Mutating a minibinder against a bacterial DUF5615 domain-containing protein

The target, a bacterial DUF5615 domain-containing protein or one domain of it, has the sequence: MSYLVDAQLPPALAQWLREAGYNEACAVRELGLRDADDGEIWKEAHARGLTVITKDEDFAQRAQTGAPGPQIIWLRIGNTSNAALRAWLLPRIPQIAALLAQGCRVVEVR

The starting design is a 64-residue minibinder: MPYEVELDLIFDDGFYFHAVLADEGARSPAEIEERADRILAELEGSTRRRRLRIRRRRVRPLRA

Here is the predicted structure of the unmutated complex.
């Protein structure tokens, strides 16, 4: 239930998750990782046990190779307003969380 | 020996997830398929949206 929101997603998403009860959700800027490359984000998320929420296929592909690292939520939503992203993602979170709790390494959300 | 299962999950509200479970300890495709079956049963039993209209699973070895 600890989520790390990638830099390409709005930082407000971390706030929405905290308001929904996922109190340990954070954005990369809140961890001092605003300018970190993908490798640094991967390593930090893994070390802290955070699940990375991203739109970037490369995180999902790396996790699928079996490389040690964080669990990945891969969002397949296009460019959209913050309100549309919130309305789309938040209702899906209970199923995403259940899949992650069952040990899924990658959850792609369409 | 390591295997992965890919699951396509479509719920009655149109929610669609593709999930990947990797099990480096599985000794056979049957072992990871049993784990996938337990995941699906728990999802259907634990969600208020219990209708899983279409699901697929594909078992394949992880690439070395």
């Amino acid at each position: 239930m600890s989520y790390l929101v990638d830099a390409q997603l709005p930082p407000a998403l971390a706030q929405w998750l905290r308001e929904a009860g996922y109190n340990e959700a954070c954005a990369v800027r809140e961890l001092g990782l605003r300018d970190a490359d993908d490798g640094e984000i991967w390593k930090e998320a893994h070390a802290r046990g955070l699940t990375v929420i991203t739109k970037d296929e490369d995180f999902a592909q790396r996790a699928q190779t079996g490389a040690p690292g964080p669990q990945i939520i891969w969002l397949r939503i296009g460019n959209t307003s913050n309100a549309a992203l919130r309305a789309w993602l938040l209702p899906r979170i209970p199923q995403i969380a259940a899949l992650l709790a069952q040990g899924c390494r990658v959850v792609e959300v369409r | 020996m390591p295997y992965e299962v890919e699951l396509d999950l479509i719920f009655d509200d149109g929610f669609y997830f593709h999930a990947v479970l990797a099990d480096e300890g599985a000794r056979s495709p049957a072992e990871i398929e049993e784990r996938a079956d337990r995941i699906l049963a728990e999802l259907e039993g634990s969600t208020r949206r219990r209708r899983l209209r279409i699901r697929r699973r594909r078992v394949r070895p992880l690439r070395a």

The site combines a target helix, running from Pro91 to Gln102, with a strand running from Arg105 to Arg110. The binder's second strand pairs with that strand through backbone hydrogen bonds from Tyr16, His18 and Val20. Between them, binder Phe17 reaches among target Arg92, Gln95, Ile96, Leu99, Val107 and Val109, and binder Ala19 rests against target Leu99 and Cys104. The binder's first helix meets the target helix through Ile39, Glu42 and Leu43.

All structures and effects on binding here are computed predictions, not measurements. Each trial mutates the current lead, which at first is the starting design.

The first trial builds the L43V variant, and it is predicted to be the stronger binder. Leu43, on the binder helix, lies against target Leu99, whereas valine meets Gln95 and Ala98 as well. Binder Ser46 gains a hydrogen bond to target Gln95, although binder Leu9 and Val20 ease away from target Leu99 and Val106, respectively. The shorter side chain may let the helices settle closer together. This variant becomes the current lead.

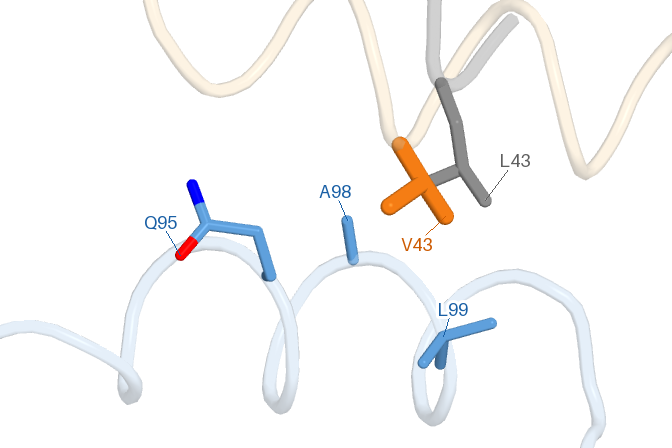
L43V is shown with the old side chain in gray, the new one in orange, and target Gln95, Ala98 and Leu99 in blue. Throughout, dashed lines are the polar contacts of just the one model drawn; some don't hold up in repeat predictions, and the text doesn't count them.

According to the structural model, Y16W+E42T leaves binding essentially unaffected. On the binder strand, tryptophan keeps the backbone pairing and packing with target Arg110 but loses tyrosine's additional hydrogen bond to it. On the helix, threonine touches target Gln102 as glutamate does. The lost bond appears dispensable, and the current lead stays.

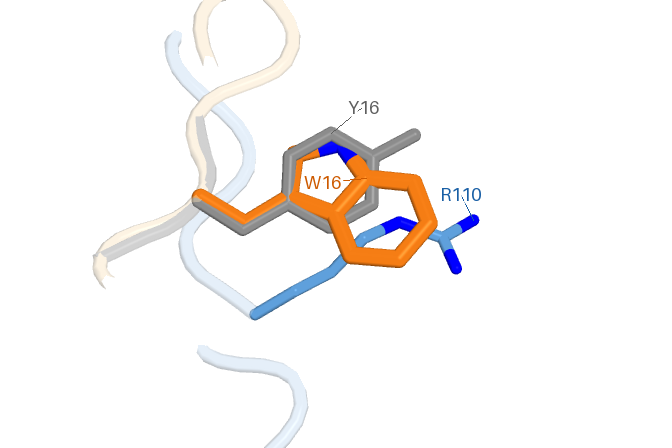
Y16W is shown beside target Arg110.

With A19N+V20M installed, the design is expected to prove a far inferior binder. In the current lead, binder Ala19 sits against target Leu99 and Cys104, while binder Val20 touches target Gln64 and pairs with the backbone of Arg105 and Val106. The variant cannot be placed reliably, so its contacts are unknown. A larger, polar residue at position 19 may fit poorly, but either mutation could be responsible.

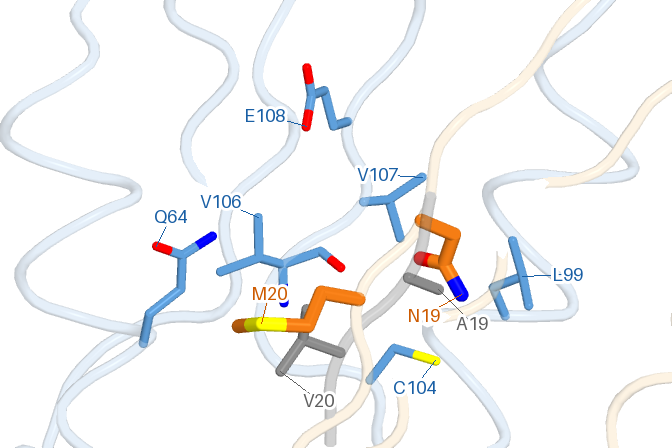
A19N+V20M is shown near target Gln64, Leu99, Cys104 and Val106.

With I39F in place, the binder is predicted to underperform the current lead. Ile39, on the binder helix, touches target Gln102, and phenylalanine extends to Leu99 and Cys104 too. Despite this and other new contacts, binder Ala19 loses target Leu99, and binder Val43 and Ser46 lose their packing and hydrogen bond with target Gln95. The ring seems to make room for itself at its neighbors' expense.

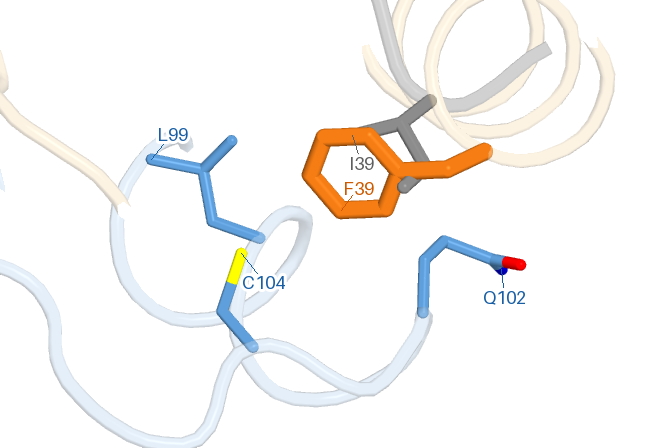
I39F is shown with target Leu99, Gln102 and Cys104.

For Y16H+F17W, the computed call is that binding is sharply down. Binder His16 retains tyrosine's interactions with target Arg110, and binder Trp17 keeps phenylalanine's partners while adding target Val107. However, binder Phe15 leaves target Pro91, and binder Ser46 no longer bonds to target Gln95. The larger ring may push the surfaces apart, though these modest changes neither explain so large a drop nor single out one mutation.

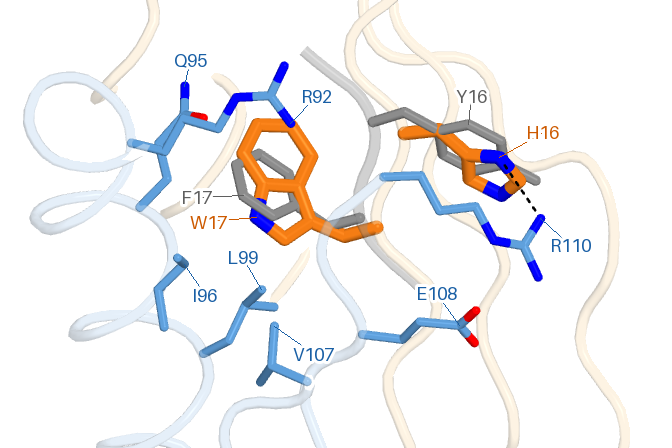
Y16H+F17W is shown among target Arg92, Gln95, Ile96, Leu99, Val107 and Arg110.

The E42G variant, built from the current lead, is predicted to be neither stronger nor weaker. Binder Glu42 lies against target Gln102, while glycine only grazes that residue and Ala98. New contacts from binder Leu9 to target Leu99 and from binder Ile39 to target Cys104 may compensate. The glutamate appears to contribute little, and the mutation is not kept.

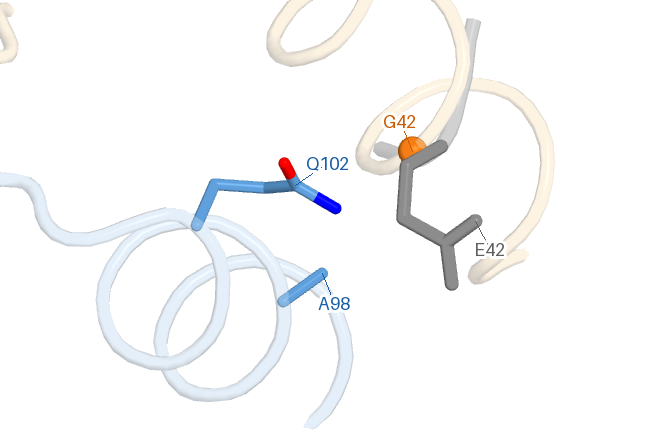
E42G is shown opposite target Ala98 and Gln102.

According to the model, A19Y greatly decreases binding. Alanine offers just a methyl group to target Leu99 and Cys104, and with tyrosine there no dependable bound arrangement emerges. Since this mutation stands alone, it suggests that the space beside the paired strands is too tight for a large ring. Crowding could also account for the earlier variant containing asparagine here.

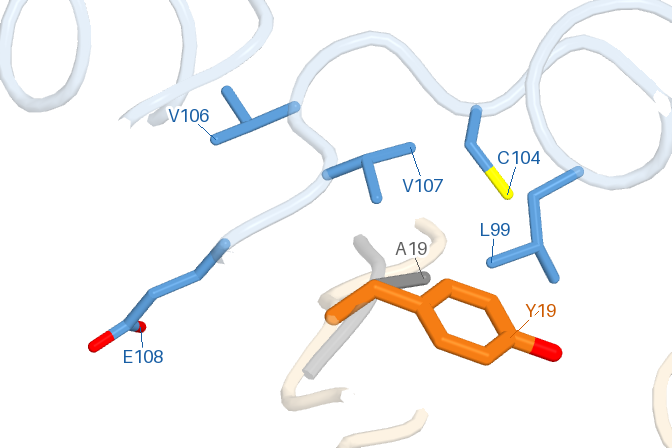
A19Y is shown with target Leu99, Cys104, Val106, Val107 and Glu108.

With L9E+T47N installed, the design is predicted to be a much poorer binder. In the current lead, Leu9 on the first strand brushes target Leu99, and Thr47 in the loop after the helix brushes target Gln95. The variant has no trustworthy placement. A charge at position 9 might disturb a nonpolar part of the interface or the binder's own core, but the two mutations are not separated.

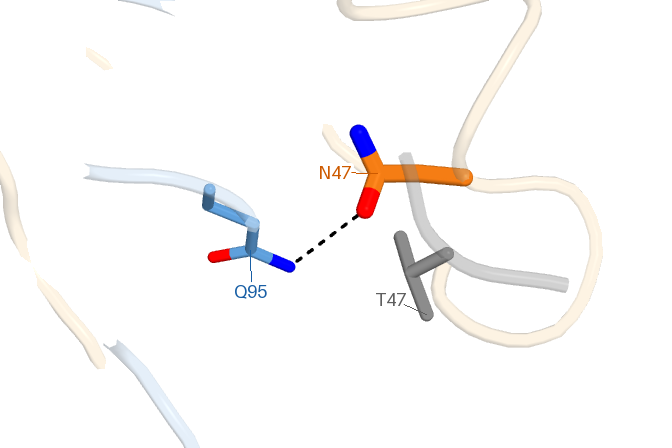
T47N is shown near target Gln95.

With I39Y+T47L in place, the binder is expected to fall far short of the current lead. The mutations replace a helix residue that rests on target Gln102 and a loop residue that skims target Gln95. The modelled complex is too uncertain to read. Tyrosine may crowd position 39, as phenylalanine seems to, although the leucine could contribute as well.

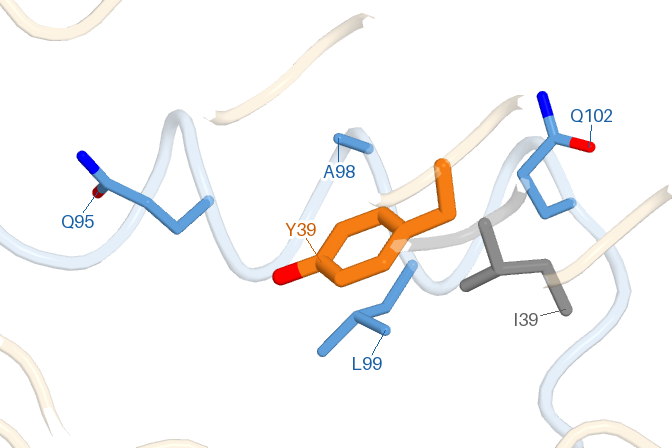
I39Y is shown with target Gln95, Ala98, Leu99 and Gln102.

The prediction for L9E+R35K is that binding is steeply down. Before mutation, binder Leu9 lightly touches target Leu99, and Arg35 on the binder helix donates a hydrogen bond to the backbone of target Gln102. Afterward, no reliable complex is found. Both variants containing L9E fare this way, which casts suspicion on the glutamate without clearing the shorter lysine.

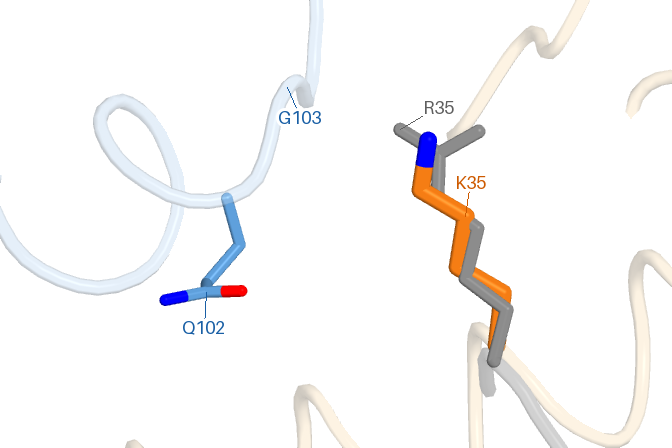
R35K is shown beside target Gln102 and Gly103.

The A22L+E42M variant is built from the current lead, which still carries only L43V, and is modelled as the stronger binder. Ala22, on the binder's second strand, has no steady partner, whereas leucine reaches target Arg105, whose long side chain offers some nonpolar surface. Methionine keeps the contact with target Gln102. Binder Glu4 gains a hydrogen bond to target Gln64, and binder Val20 regains packing against target Val106. Extended contact along the strand is a plausible cause, though neither mutation is isolated. Both are carried forward.

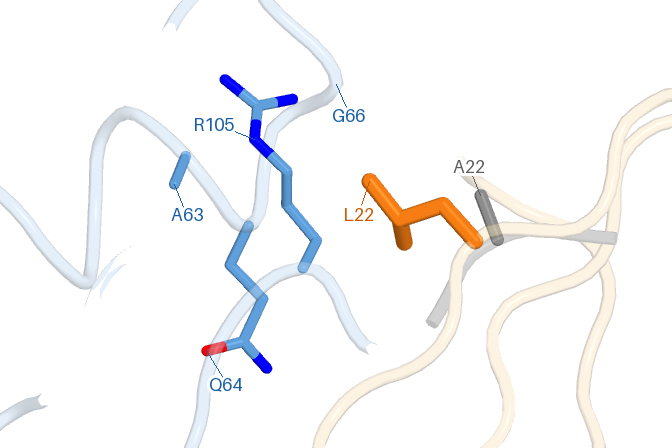
A22L is shown with target Ala63, Gln64, Gly66 and Arg105.

According to the structural model, I39F+R50Q decreases binding. Phenylalanine again adds target Leu99 and Cys104 to its contact with Gln102. In the binder loop, Arg50 only skims target Pro91, while glutamine hydrogen-bonds to target Gln95, as binder Asp13 now does. Yet binder Ala19 loses both Leu99 and Cys104 of the target, and binder Leu21 also loses Cys104. As before, the ring appears to displace existing packing.

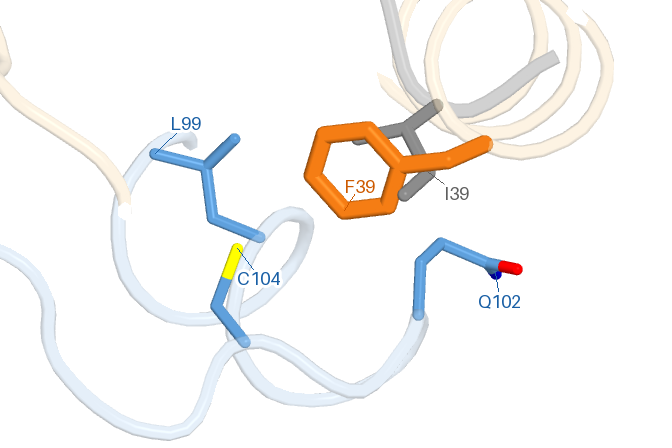
I39F is shown facing target Leu99, Gln102 and Cys104.

With T47L installed alone, the design is expected to prove an inferior binder. Leucine presses against target Gln95 where threonine hardly reaches it, and binder Phe15 also meets that residue, but the hydrogen bond to it from binder Ser46 disappears. Nonpolar contact may be a poor substitute for a polar partner to the glutamine's amide.

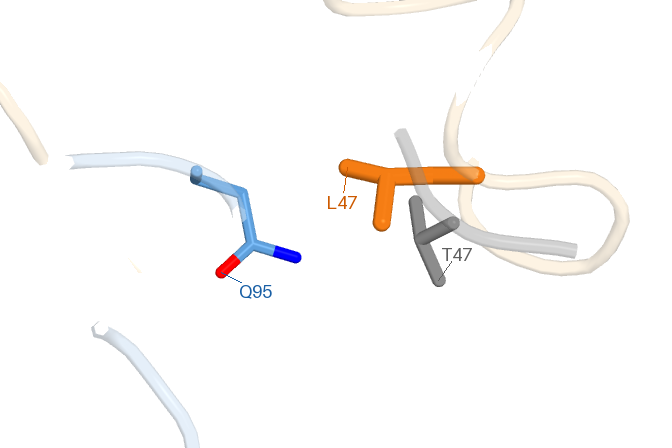
T47L is shown beside target Gln95.

With E34A in place, the binder roughly matches the current lead in predicted binding. Neither glutamate nor alanine at this helix position keeps up any contact with the target, which probably explains why removing the charge matters so little. The current lead is retained.

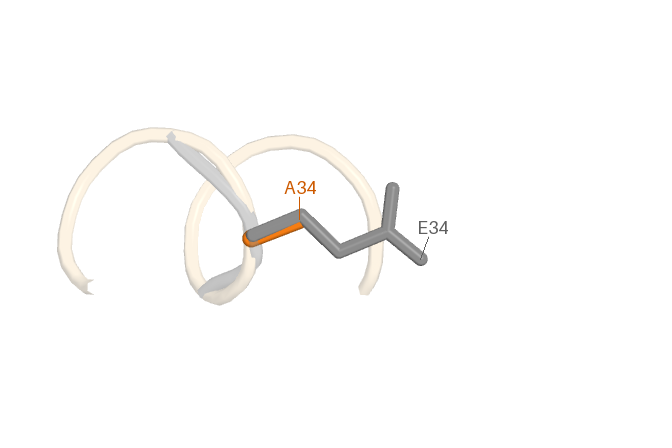
E34A is shown with no target residue close enough to be drawn.

For F17D, the computed call is that binding is far down. Binder Phe17 nestles among target Ile96, Leu99 and Val109, flanked by Arg92 and Gln95. Aspartate exchanges all of that for a salt bridge with Arg92. Nearby contacts rearrange, including a new hydrogen bond from binder His18 to target Glu108. These polar gains apparently cannot make up for emptying a largely hydrophobic pocket.

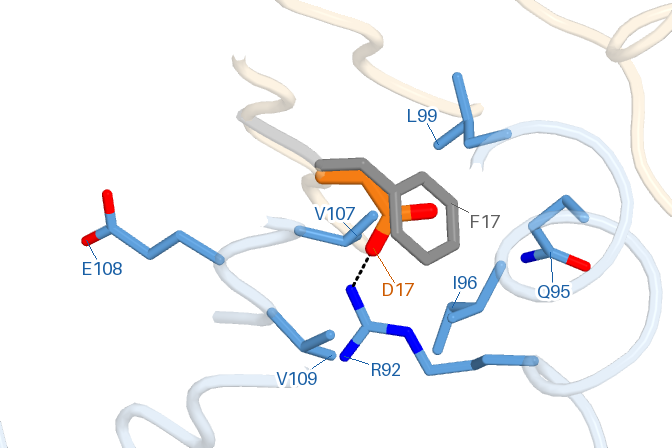
F17D is shown among target Arg92, Gln95, Ile96, Leu99 and Val109.

The E6Q+F17H variant is predicted to be much the weaker binder. Histidine keeps target Arg92 and Ile96 but loses Gln95, Leu99 and Val109. On the binder's first strand, position 6 gives up a faint contact with target Gln64, and hydrogen bonds from binder Glu4, Tyr16 and Ser46 vanish. A smaller, more polar ring probably fills the pocket badly, though E6Q may share the blame.

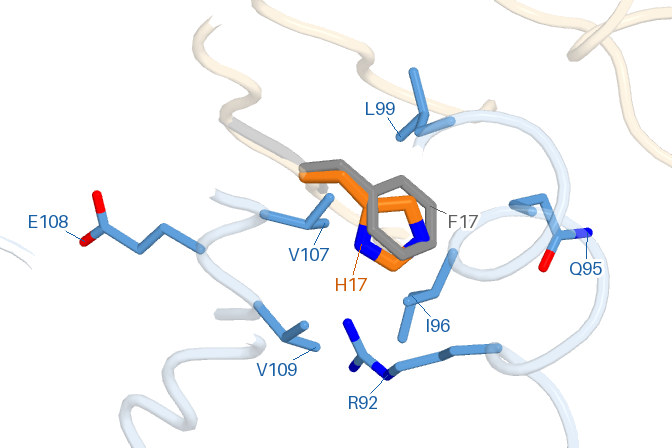
F17H is shown with target Arg92, Gln95, Ile96, Leu99 and Val109.

According to the model, P2L+F15A increases binding. Binder position 2, in a loop, has no steady target contact before or after. On the second strand, alanine keeps Phe15's contact with target Arg92 but releases Pro91. Binder Arg50 now hydrogen-bonds to target Gln95 and the backbone of Pro91, despite approaching the like charge of Arg92. Meanwhile, binder Tyr16 loses its extra hydrogen bond to target Arg110, and binder Met42 loosens from target Gln102. Removing the ring may clear a path for Arg50, but the gain belongs to the pair, and both mutations enter the current lead.

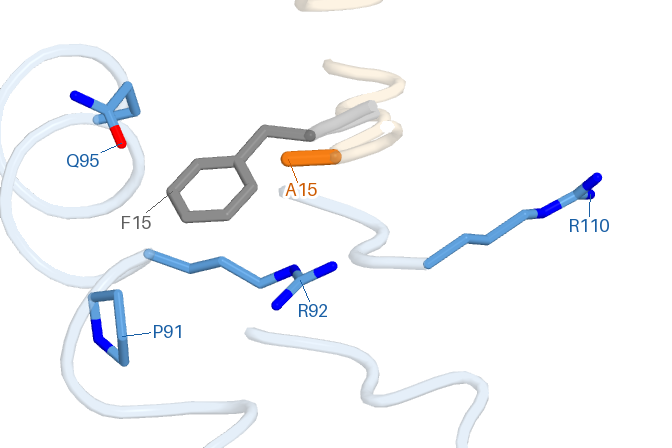
F15A is shown with target Pro91, Arg92, Gln95 and Arg110.

With A64Q installed, the design is expected to prove an equivalent binder. This is the binder's C-terminal residue, and neither alanine nor glutamine engages the target steadily, so the added amide seems to have nothing to offer. The mutation is not adopted.

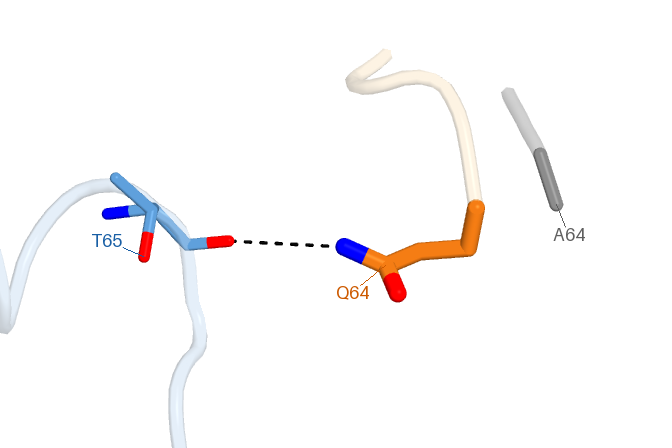
A64Q on the binder is shown near target Thr65.

With Y16A+M42G in place, the binder is predicted to underperform the current lead by a wide margin. Alanine preserves the backbone pairing with target Arg110 but loses the ring's packing against it. Binder position 42 only grazes target Gln102 either way, and among other shifts binder Ser46 loses its bond to target Gln95. Since glycine at 42 is tolerated in an earlier lead, the missing ring is the likelier cause, although this trial does not isolate it.

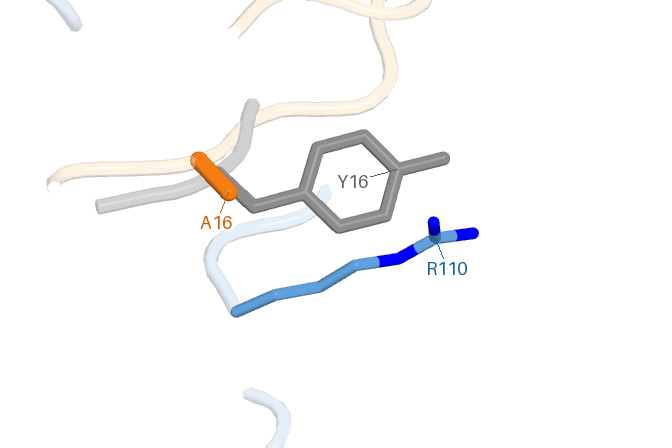
Y16A is shown beside target Arg110.

The best design overall carries P2L+F15A+A22L+E42M+L43V. It is predicted to bind far better than the starting design, and its interface is modelled with confidence. Its sequence is: MLYEVELDLIFDDGAYFHAVLLDEGARSPAEIEERADRILAMVEGSTRRRRLRIRRRRVRPLRA

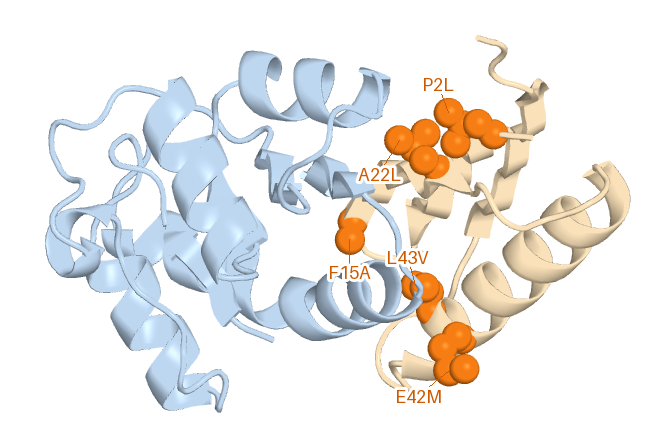
The whole final complex is shown with the target in pale blue, the binder in pale orange, and the side chains that differ from the start as orange spheres.

Against this target, the predictions favor a binder strand that pairs with the target strand through positions 16, 18 and 20 and presents well-fitted side chains in between. Binder position 17 does best with phenylalanine, since aspartate, and the variants containing histidine or tryptophan, all fare much worse. Position 19 favors a residue as small as alanine. Position 16 appears to need a broad ring, tyrosine or tryptophan, against target Arg110.

On the binder helix, the predictions favor compact branched side chains, isoleucine at 39 and valine at 43, followed by polar partners for target Gln95 at binder Ser46 and Arg50. Alanine at 15 and leucine at 22 each belong to a favorable pair of mutations, while binder positions 34, 42 and 64 appear tolerant. The changes to avoid are bulk at 19, aromatic rings at 39, charge at 17, leucine at 47 and probably charge at 9. Added contacts tend not to improve predicted binding when they displace the packing and hydrogen bonds already there.